# Refining an antibody Fv against fosfomycin resistance glutathione transferase

The target was fosfomycin resistance glutathione transferase: MLSGFNHLTLAVTDVPRSVSFYHDLLRLQLDATWDNGAYLSLPGLWLCLSLDPLRSAAPAMDYTHYAFTVDAADFIALVERLRAAGVQEWRDNRSEGASFYFLDPDGHKLEAHVGDLASRLQACRARPYAGMKFYPPR

The starting Fv, numbered sequentially along each chain, was: VH: QVQLQESGPGLVKPSQTLSLTCSFSGFSLSTNGYAVGWIRQPSGKGLEWLAYITNSDSKYYNPSLKSRLTISKDTSKNQVSLKITSVTAADTAVYFCARLEFFKFDYWGQGTLVTVSS VL: DIQMTQSTSSLSASVGDRVTITCRASQRSEFGVAWYQQKPGKAVKLLIYYTSRLQSGVPSRFSGSGSGTDYTLTISSLQQEDFATYFCQQNDVGPLTFGQGTKLEIK

In silico complex, binder last:
């Protein structure tokens, strides 16, 4: 009987650098730091950074990624900021809603997305994926 | 152990093109989130940002000088180059290169003096 | 474009003094400001970034703060090695602009 997504932990090779990325560049709240990690937050998110010197900087070969919400009014400015900071992109958007796909300093795949599940399902009802089925809401 | 070193001609005649090279070590522009920029300082004056280039080859120029500036990189050599066309005496300055990390210049070279004179 | 103004070009002080150097932005900077120290014959050194974050290896007597468009660098107890020229720089997207510099001289 799970009731929520509690936190995400990311392995990082340089805690101060990742704090600069998530807190200073992406504007997550910085809640705590110590020698081997940090806790940051957004409304509804607890992000843990954990020092791991063996973390490869290469992004994973697969599609696994983590998405943050961005308001439509802020989207273009966020993209311009991240590009000007030299943040690498890993994918062009092909899905409903504006999205920007970018890497953190350790190669973790991230997304900034305008929209939510409701807006996605509305678009998918108009143009379903192959074999897509819809289920009633709770 | 991040180090940057500028090299340039020392003396350039008016109307010619000034070419500068930044060689660096202790980091690579293949790394996400780094850029290299150029800053100059005329004698007894303040600092003026000229340009920077990111790991993804995005280029940003001071708007007042943009028509005269070209920045480029050679990632395999750990080098960044700047060209300034149609130089005048106003381009006489010490030229610095520096690493840019999320909009702050955290490591600087020692600078190289360029004099524009007939 | 954000213009950075350091209205004081030169400041005299003695070892042990508390010194404050000010910088004003023409509009609010989203990432705040950085502070740099320049001495003749030496590489420019980053002291403070994002208004108040101390760079690694910089002595704790240096601190930064800001409110609105006004930013300050404070040296809590001036040391002999701190006599230098100090520049602020805005940390926002767009032209990276510097203040004119404030030269801190021995009294």
């Amino acid at each position: 009987m799970l009731s929520g997504f509690n936190h995400l932990t990311l392995a990082v090779t340089d805690v101060p650098r990742s704090v600069s990325f998530y807190h200073d560049l992406l504007r997550l709240q910085l809640d705590a730091t110590w020698d081997n990690g940090a806790y940051l937050s957004l409304p509804g998110l607890w992000l843990c950074l954990s020092l791991d010197p063996l973390r490869s900087a290469a992004p994973a070969m697969d599609y696994t990624h983590y998405a943050f919400t961005v308001d439509a009014a802020d989207f273009i400015a966020l993209v311009e900021r991240l590009r000007a900071a030299g943040v690498q992109e890993w994918r062009d958007n092909r899905s409903e809603g504006a999205s920007f796909y970018f890497l953190d300093p350790d190669g973790h795949k991230l997304e900034a997305h305008v929209g939510d599940l409701a807006s996605r399902l509305q678009a998918c009802r108009a143009r379903p994926y192959a074999g897509m089925k819809f289920y009633p809401p709770r | 152990q991040v180090q940057l070193q500028e090299s340039g001609p020392g003396l350039v005649k008016p109307s010619q093109t000034l070419s500068l090279t930044c060689s660096f070590s202790g980091f690579s522009l293949s790394t996400n989130g780094y850029a290299v920029g150029w800053i100059r300082q005329p004698s007894g004056k303040g600092l003026e940002w000229l340009a920077y280039i990111t790991n993804s080859d995005s280029k940003y120029y001071n708007p007042s000088l943009k028509s005269r500036l070209t920045i480029s990189k050679d990632t395999s050599k750990n080098q960044v180059s700047l060209k300034i066309t149609s130089v005048t005496a106003a381009d006489t300055a010490v030229y610095f290169c520096a690493r840019l990390e999320f909009f702050k210049f955290d490591y600087w070279g020692q600078g190289t003096l360029v004099t524009v004179s007939s | 474009d954000i213009q950075m103004t350091q209205s004081t070009s030169s400041l005299s002080a003695s070892v042990g003094d508390r010194v404050t150097i000010t910088c004003r932005a023409s509009q609010r900077s989203e990432f705040g400001v950085a502070w740099y120290q320049q001495k003749p014959g030496k590489a420019v050194k980053l002291l403070i970034y994002y208004t108040s974050r101390l760079q690694s290896g910089v002595p704790s007597r240096f601190s930064g703060s800001g409110s609105g468009t006004d930013y300050t660098l404070t040296i809590s107890s001036l040391q002999q090695e701190d006599f230098a020229t100090y520049f602020c720089q805005q940390n926002d997207v767009g032209p990276l602009t510097f203040g004119q510099g404030t030269k801190l001289e021995i009294k």

All the structures and binding effects here were predicted by a model, and experiments might tell a different story.

## 1. Light-chain R53Y

We began with light-chain R53Y, in CDR-L2, which ranked lower than the starting design. Arg53 had formed a salt bridge with target Asp24, whereas the tyrosine rested against target His23. Losing that charge pair was a plausible cause, although other contacts shifted too, and heavy-chain Lys104 picked up its own bridge to Asp24. The starting design remained the incumbent, our best so far.

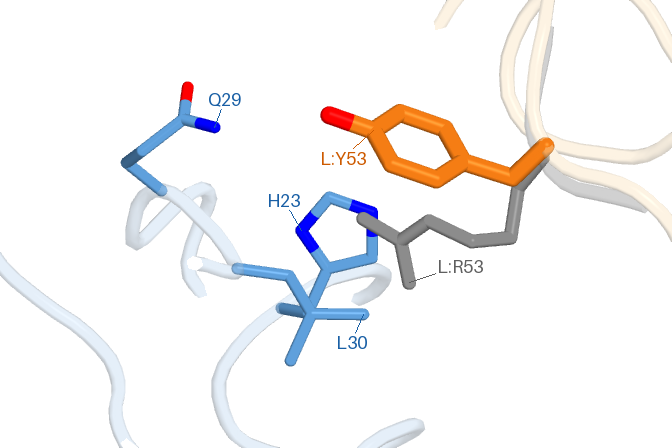
Light-chain R53Y near target His23, Gln29 and Leu30, with the old binder laid onto the new pose, the old side chain gray, the new one orange and target residues blue. Throughout, dashed lines are the polar contacts of just the one model drawn; the text counts only contacts that most of the models share.

## 2. Heavy-chain N32K

Heavy-chain N32K, in CDR-H1, was predicted to be severely damaging. Asn32 had packed against target Val87 and Gln88 and hydrogen-bonded to the target backbone at Gln88, Leu103 and Asp104. A long, charged lysine probably could not reproduce the geometry of that compact amide, but the variant could not be placed reliably enough to inspect.

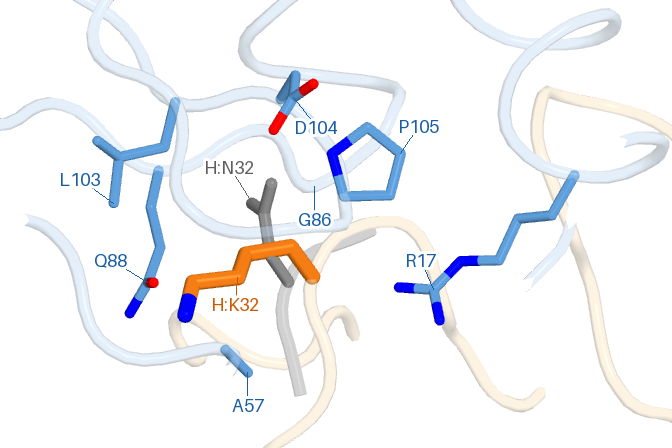
Heavy-chain N32K with nearby target residues, including Gln88, Leu103 and Asp104.

## 3. Heavy-chain G33N and Y60V

With heavy-chain G33N and Y60V together, computed binding went down sharply. Gly33, in CDR-H1, had made a backbone-to-backbone hydrogen bond with target Gly86, while Tyr60, in CDR-H2, had leaned on target Ala84. No dependable binding arrangement emerged. Crowding at the glycine's position or loss of the ring could each have been responsible.

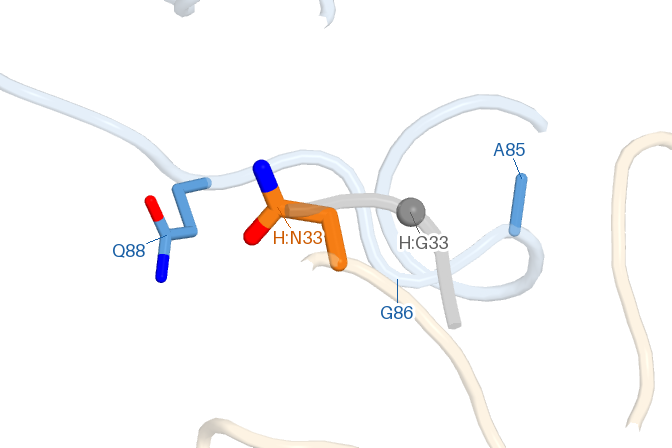
Heavy-chain G33N, laid onto the earlier design's pose, beside target Ala85, Gly86 and Gln88.

## 4. Heavy-chain A35N

Heavy-chain A35N, in CDR-H1, was predicted to be advantageous and became the incumbent. The alanine had made no lasting contact, but the asparagine hydrogen-bonded to the backbone of target Ala85. Heavy-chain Asn55 also gained a hydrogen bond to target Gln88. Helix ends often leave backbone carbonyls exposed, and the new amide apparently took advantage of that.

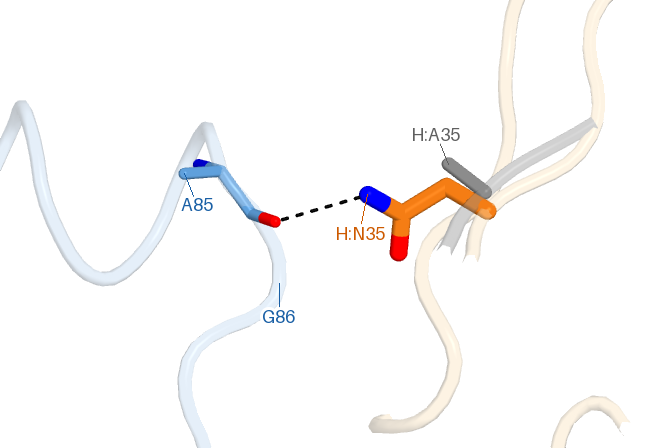
Heavy-chain A35N next to target Ala85 and Gly86.

## 5. Heavy-chain S30Y and F102V

The variant combining heavy-chain S30Y and F102V ranked far lower than the incumbent. In CDR-H1, the backbone of Ser30 had hydrogen-bonded to target Gln88, which the tyrosine merely grazed. In CDR-H3, Phe102 had covered target Phe21 and Leu25, while valine reached only Leu25. The bond between heavy-chain Gly33 and target Gly86 also disappeared. With both polar and nonpolar contacts lost, neither replacement could be singled out.

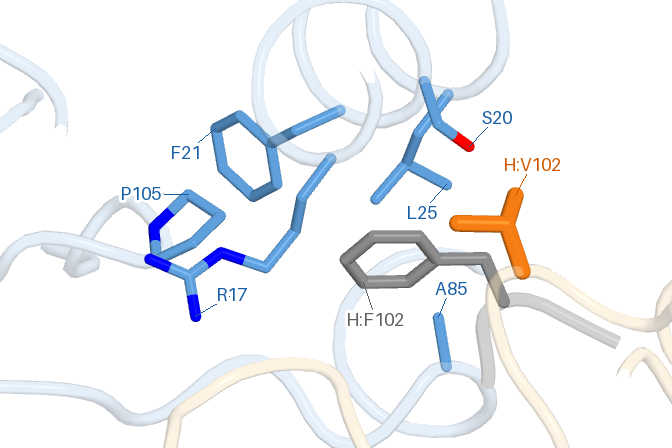
Heavy-chain F102V facing target residues that include Ser20, Phe21 and Leu25.

## 6. Heavy-chain F103V

Heavy-chain F103V, also in CDR-H3, sent computed binding down. Phe103 had lain against target Ala84 and Ala85, but valine only brushed target Leu25. Neighbouring heavy-chain Phe102 gained packing on target Ala85, Val87 and Pro105, evidently without making up the difference. Valine seemed too small for this spot, hydrophobic though it was.

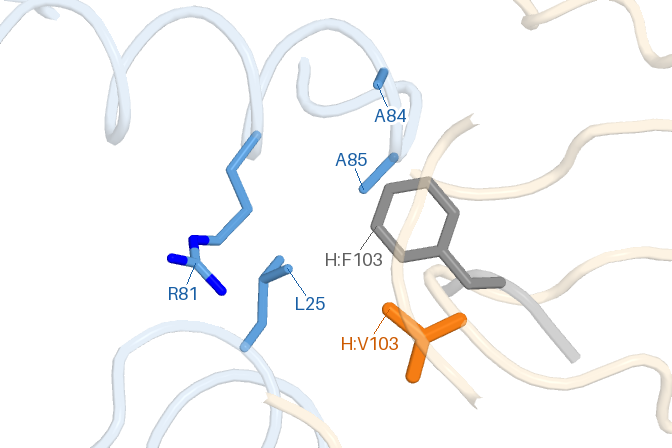
Heavy-chain F103V among target Leu25, Arg81, Ala84 and Ala85.

## 7. Heavy-chain K104D

Heavy-chain K104D, a charge reversal in CDR-H3, ranked higher and was carried forward with A35N. Neither lysine nor aspartate steadily touched the target in this comparison, so direct contacts did not explain the gain.

Nearby, heavy-chain Phe102 gained packing on target Ala85 and Val87, and heavy-chain Phe103 on target Leu25. The light chain gave up some contacts, including the salt bridge from its Glu30 to target Arg81. The replacement may have worked indirectly, by changing how the loop seated its rings.

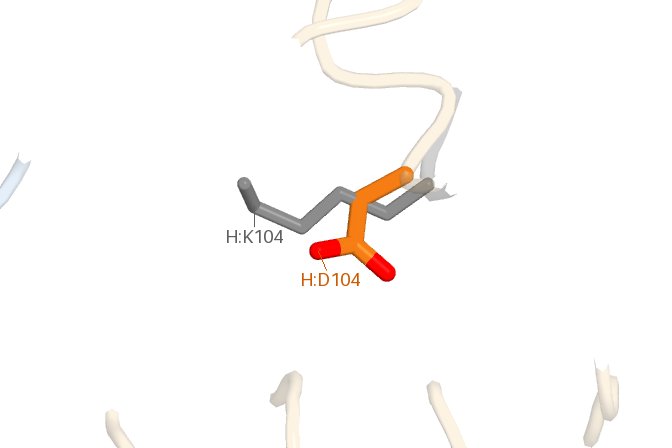
Heavy-chain K104D, with no target residue close enough to be drawn.

## 8. Heavy-chain E101D

Heavy-chain E101D, in CDR-H3, was predicted to be damaging. Glu101 had packed against target Arg17, and the shorter aspartate kept that contact while adding a salt bridge. Meanwhile, heavy-chain Phe102 traded target Ser20 for Arg17. These contacts gave no clear reason for the decline, a reminder that a new salt bridge need not improve a design.

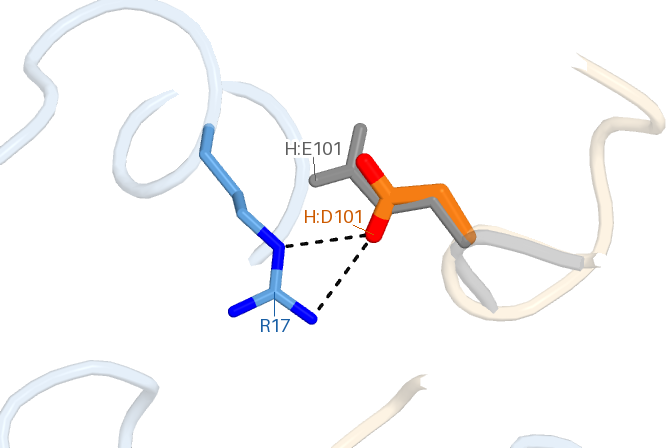
Heavy-chain E101D beside target Arg17.

## 9. Heavy-chain F102V and light-chain R53Y

Pairing heavy-chain F102V with light-chain R53Y drove computed binding far down. In the incumbent, Phe102 had spread across target Ser20, Phe21, Leu25, Ala85 and Val87, and Arg53 had bridged to target Asp24. The variant's placement was too uncertain to reveal new contacts. Both variants containing F102V had fared very poorly, which suggested that the ring mattered, although neither tested it alone.

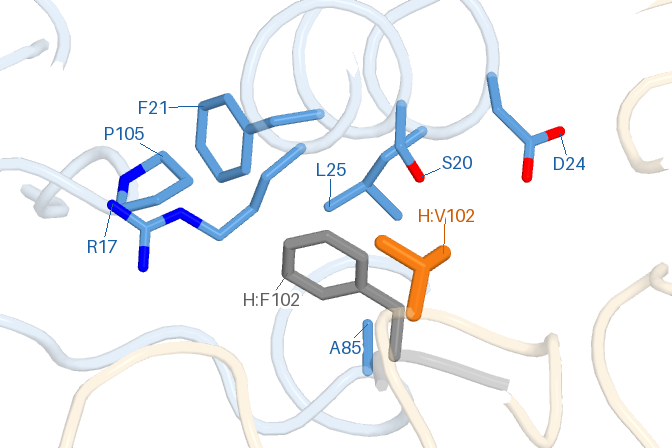
Heavy-chain F102V with surrounding target residues, including Phe21, Leu25 and Ala85.

## 10. Heavy-chain S56T and light-chain Y49L

With heavy-chain S56T and light-chain Y49L, computed binding went up, and both joined the incumbent. In CDR-H2, Ser56 had only skimmed target Gln88, whereas threonine, with its extra methyl group, packed against it. Heavy-chain Asn55 lost its own packing there.

In the light-chain framework, Tyr49 had made glancing contact with target Pro16, Ser20 and Asp24, and leucine still just reached Ser20 and Asp24. Light-chain Arg53 gained packing on target Val19 and a hydrogen bond to Ser20, perhaps because its neighbour was now smaller. The gain came despite heavy-chain Asp104 sitting near the like charge of target Asp24, and either replacement could have supplied it.

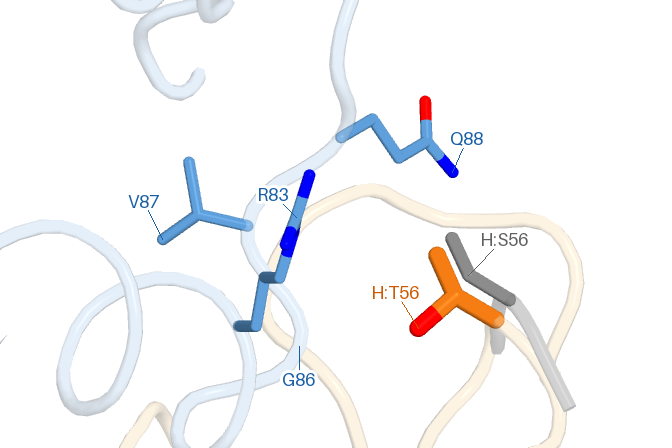
Heavy-chain S56T near target Arg83, Gly86, Val87 and Gln88.

## 11. Heavy-chain F103W and light-chain Y50K

Heavy-chain F103W with light-chain Y50K ranked lower. Tryptophan kept the phenylalanine's contacts with target Leu25, Arg81 and Ala85, but exchanged Ala84 for Asp24. In CDR-L2, Tyr50 had rested on target His23 and Asp24, while lysine retained only Asp24 and formed no salt bridge. Light-chain Asn91 also lost its backbone hydrogen bond to target Arg81. The larger ring might have disturbed its neighbours, but its effect could not be separated from the lysine's.

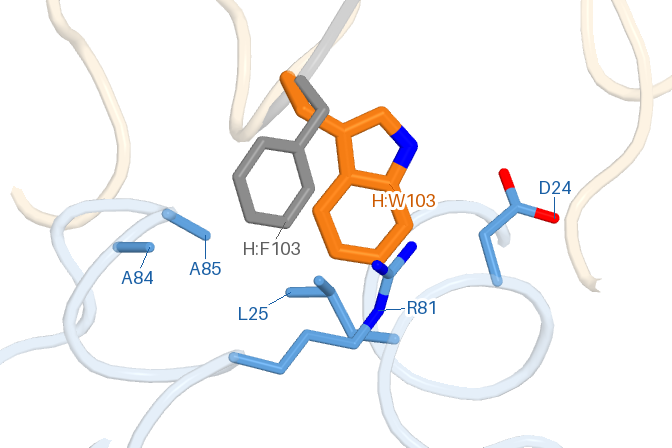
Heavy-chain F103W amid target Asp24, Leu25, Arg81, Ala84 and Ala85.

## 12. Light-chain E30D

Light-chain E30D, in CDR-L1, was predicted to be tolerated, with no real gain, so the incumbent stayed. Aspartate preserved the glutamate's salt bridge to target Arg27 and also packed against that residue. Either acid seemed long enough to do the job.

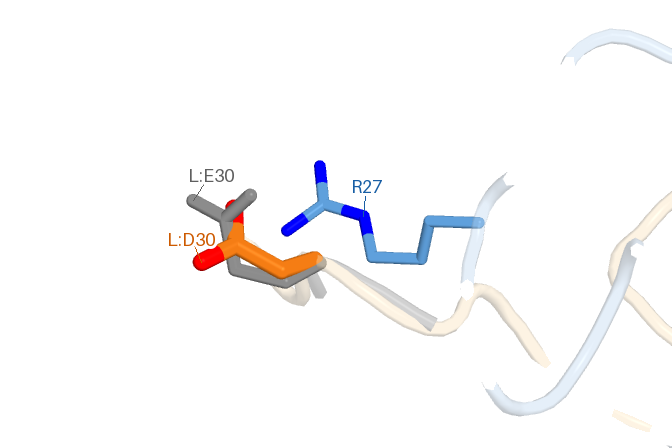
Light-chain E30D alongside target Arg27.

## 13. Heavy-chain F103E

Heavy-chain F103E was predicted to be highly damaging, and it yielded no trustworthy model of the complex. Phe103 had nestled among target Leu25, Arg81, Ala84 and Ala85. Although the arginine offered a possible partner, glutamate probably sacrificed the ring's packing while bringing a charge into a largely nonpolar patch.

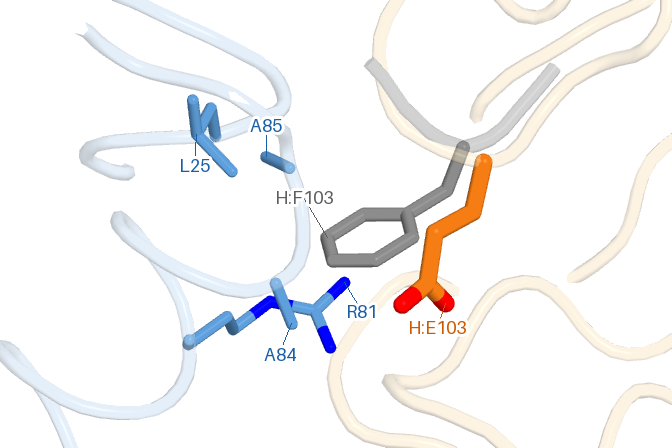
Heavy-chain F103E, laid onto the earlier design's pose, with target Leu25, Arg81, Ala84 and Ala85.

## 14. Heavy-chain E101D and light-chain E30D

Heavy-chain E101D and light-chain E30D together ranked about level with the incumbent and were not kept. Asp101 again added a salt bridge to target Arg17, while Asp30 touched target Arg27 without the glutamate's bridge. Heavy-chain Phe102 left target Ser20 for Arg17 and Pro105, and the backbone of heavy-chain Asn32 gained a hydrogen bond to Arg17. E101D alone had ranked lower, but on an earlier incumbent, so the difference could not be credited to E30D.

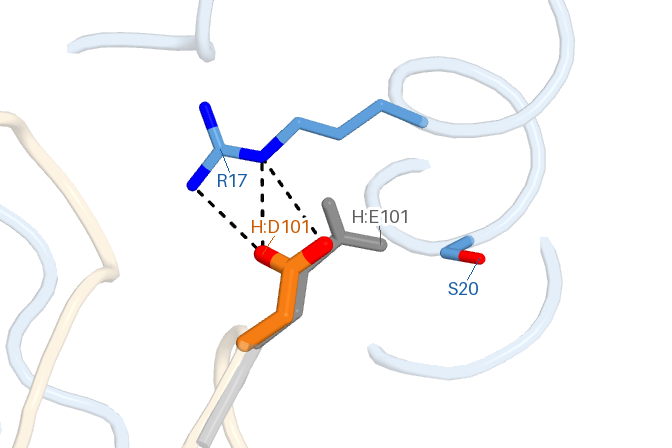
Heavy-chain E101D near target Arg17 and Ser20.

## 15. Light-chain N91W

Light-chain N91W, in CDR-L3, left computed binding essentially unchanged, and the incumbent stood. Asn91 had hydrogen-bonded to target Arg81 through both backbone and side chain. Tryptophan instead packed against target Leu25 and Arg81, apparently an even trade of polar bonds for nonpolar contact.

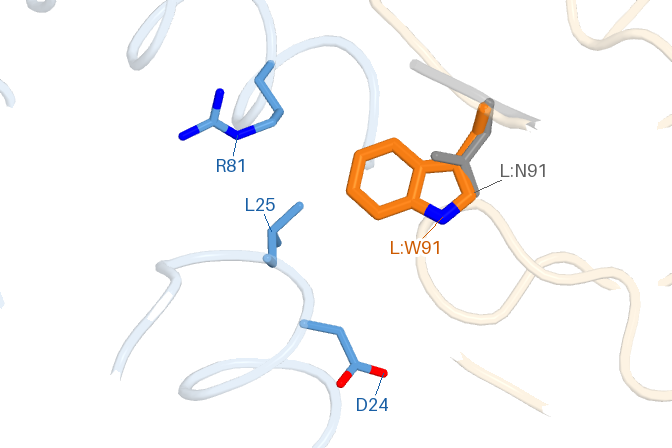
Light-chain N91W beside target Asp24, Leu25 and Arg81.

## 16. Light-chain L49R and Y50S

Light-chain L49R with Y50S was predicted to be tolerated, ranking about the same without displacing the incumbent. Arginine hydrogen-bonded to target Ser20, which leucine had scarcely reached. Serine lost the tyrosine's packing on target His23, kept Asp24 and hydrogen-bonded to target Arg27. Heavy-chain Glu101 also gained a bond to Ser20. The new polar contacts may have balanced the lost packing.

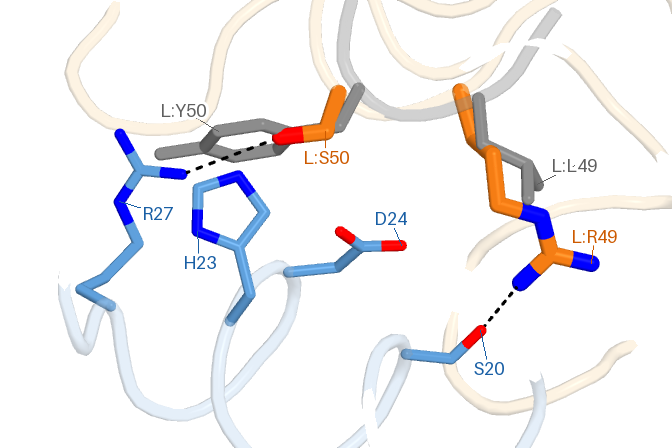
Light-chain L49R and Y50S with target Ser20, His23, Asp24 and Arg27.

## The best design and what the predictions favored

Variant 10 was the best overall. It carried heavy-chain A35N, S56T and K104D with light-chain Y49L, ranked far higher than the start, and had a confidently predicted interface.

Its sequence was: VH: QVQLQESGPGLVKPSQTLSLTCSFSGFSLSTNGYNVGWIRQPSGKGLEWLAYITNTDSKYYNPSLKSRLTISKDTSKNQVSLKITSVTAADTAVYFCARLEFFDFDYWGQGTLVTVSS VL: DIQMTQSTSSLSASVGDRVTITCRASQRSEFGVAWYQQKPGKAVKLLILYTSRLQSGVPSRFSGSGSGTDYTLTISSLQQEDFATYFCQQNDVGPLTFGQGTKLEIK

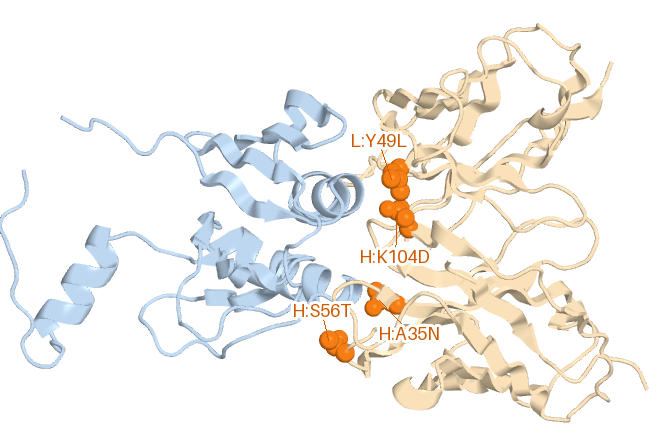
The whole final complex, with the target pale blue, the binder pale orange and side chains that differ from the start as orange spheres.

So what did this target want from a binder? Along its stretch from Ala84 to Gln88, the predictions favored hydrogen bonds to the backbone, supplied by heavy-chain Asn32, Gly33, Asn35, Tyr52 and Asn55, with Thr56 packing alongside. Short, neutral amides suited positions 32 and 35.

On the nonpolar patch around target Phe21, Leu25 and Ala85, they favored phenylalanines at heavy-chain 102 and 103, with the cleaner evidence at 103. Next door at 104, aspartate was preferred to lysine, probably for indirect reasons.

On the light chain, they favored Arg53 opposite target Asp24 and accepted either acid at position 30 opposite target Arg27. Position 91 was more forgiving, as were 49 and 50 when changed together.

The choices to avoid, by these predictions, were lysine at heavy-chain 32, a small or charged side chain in place of either CDR-H3 ring, and tyrosine in place of light-chain Arg53.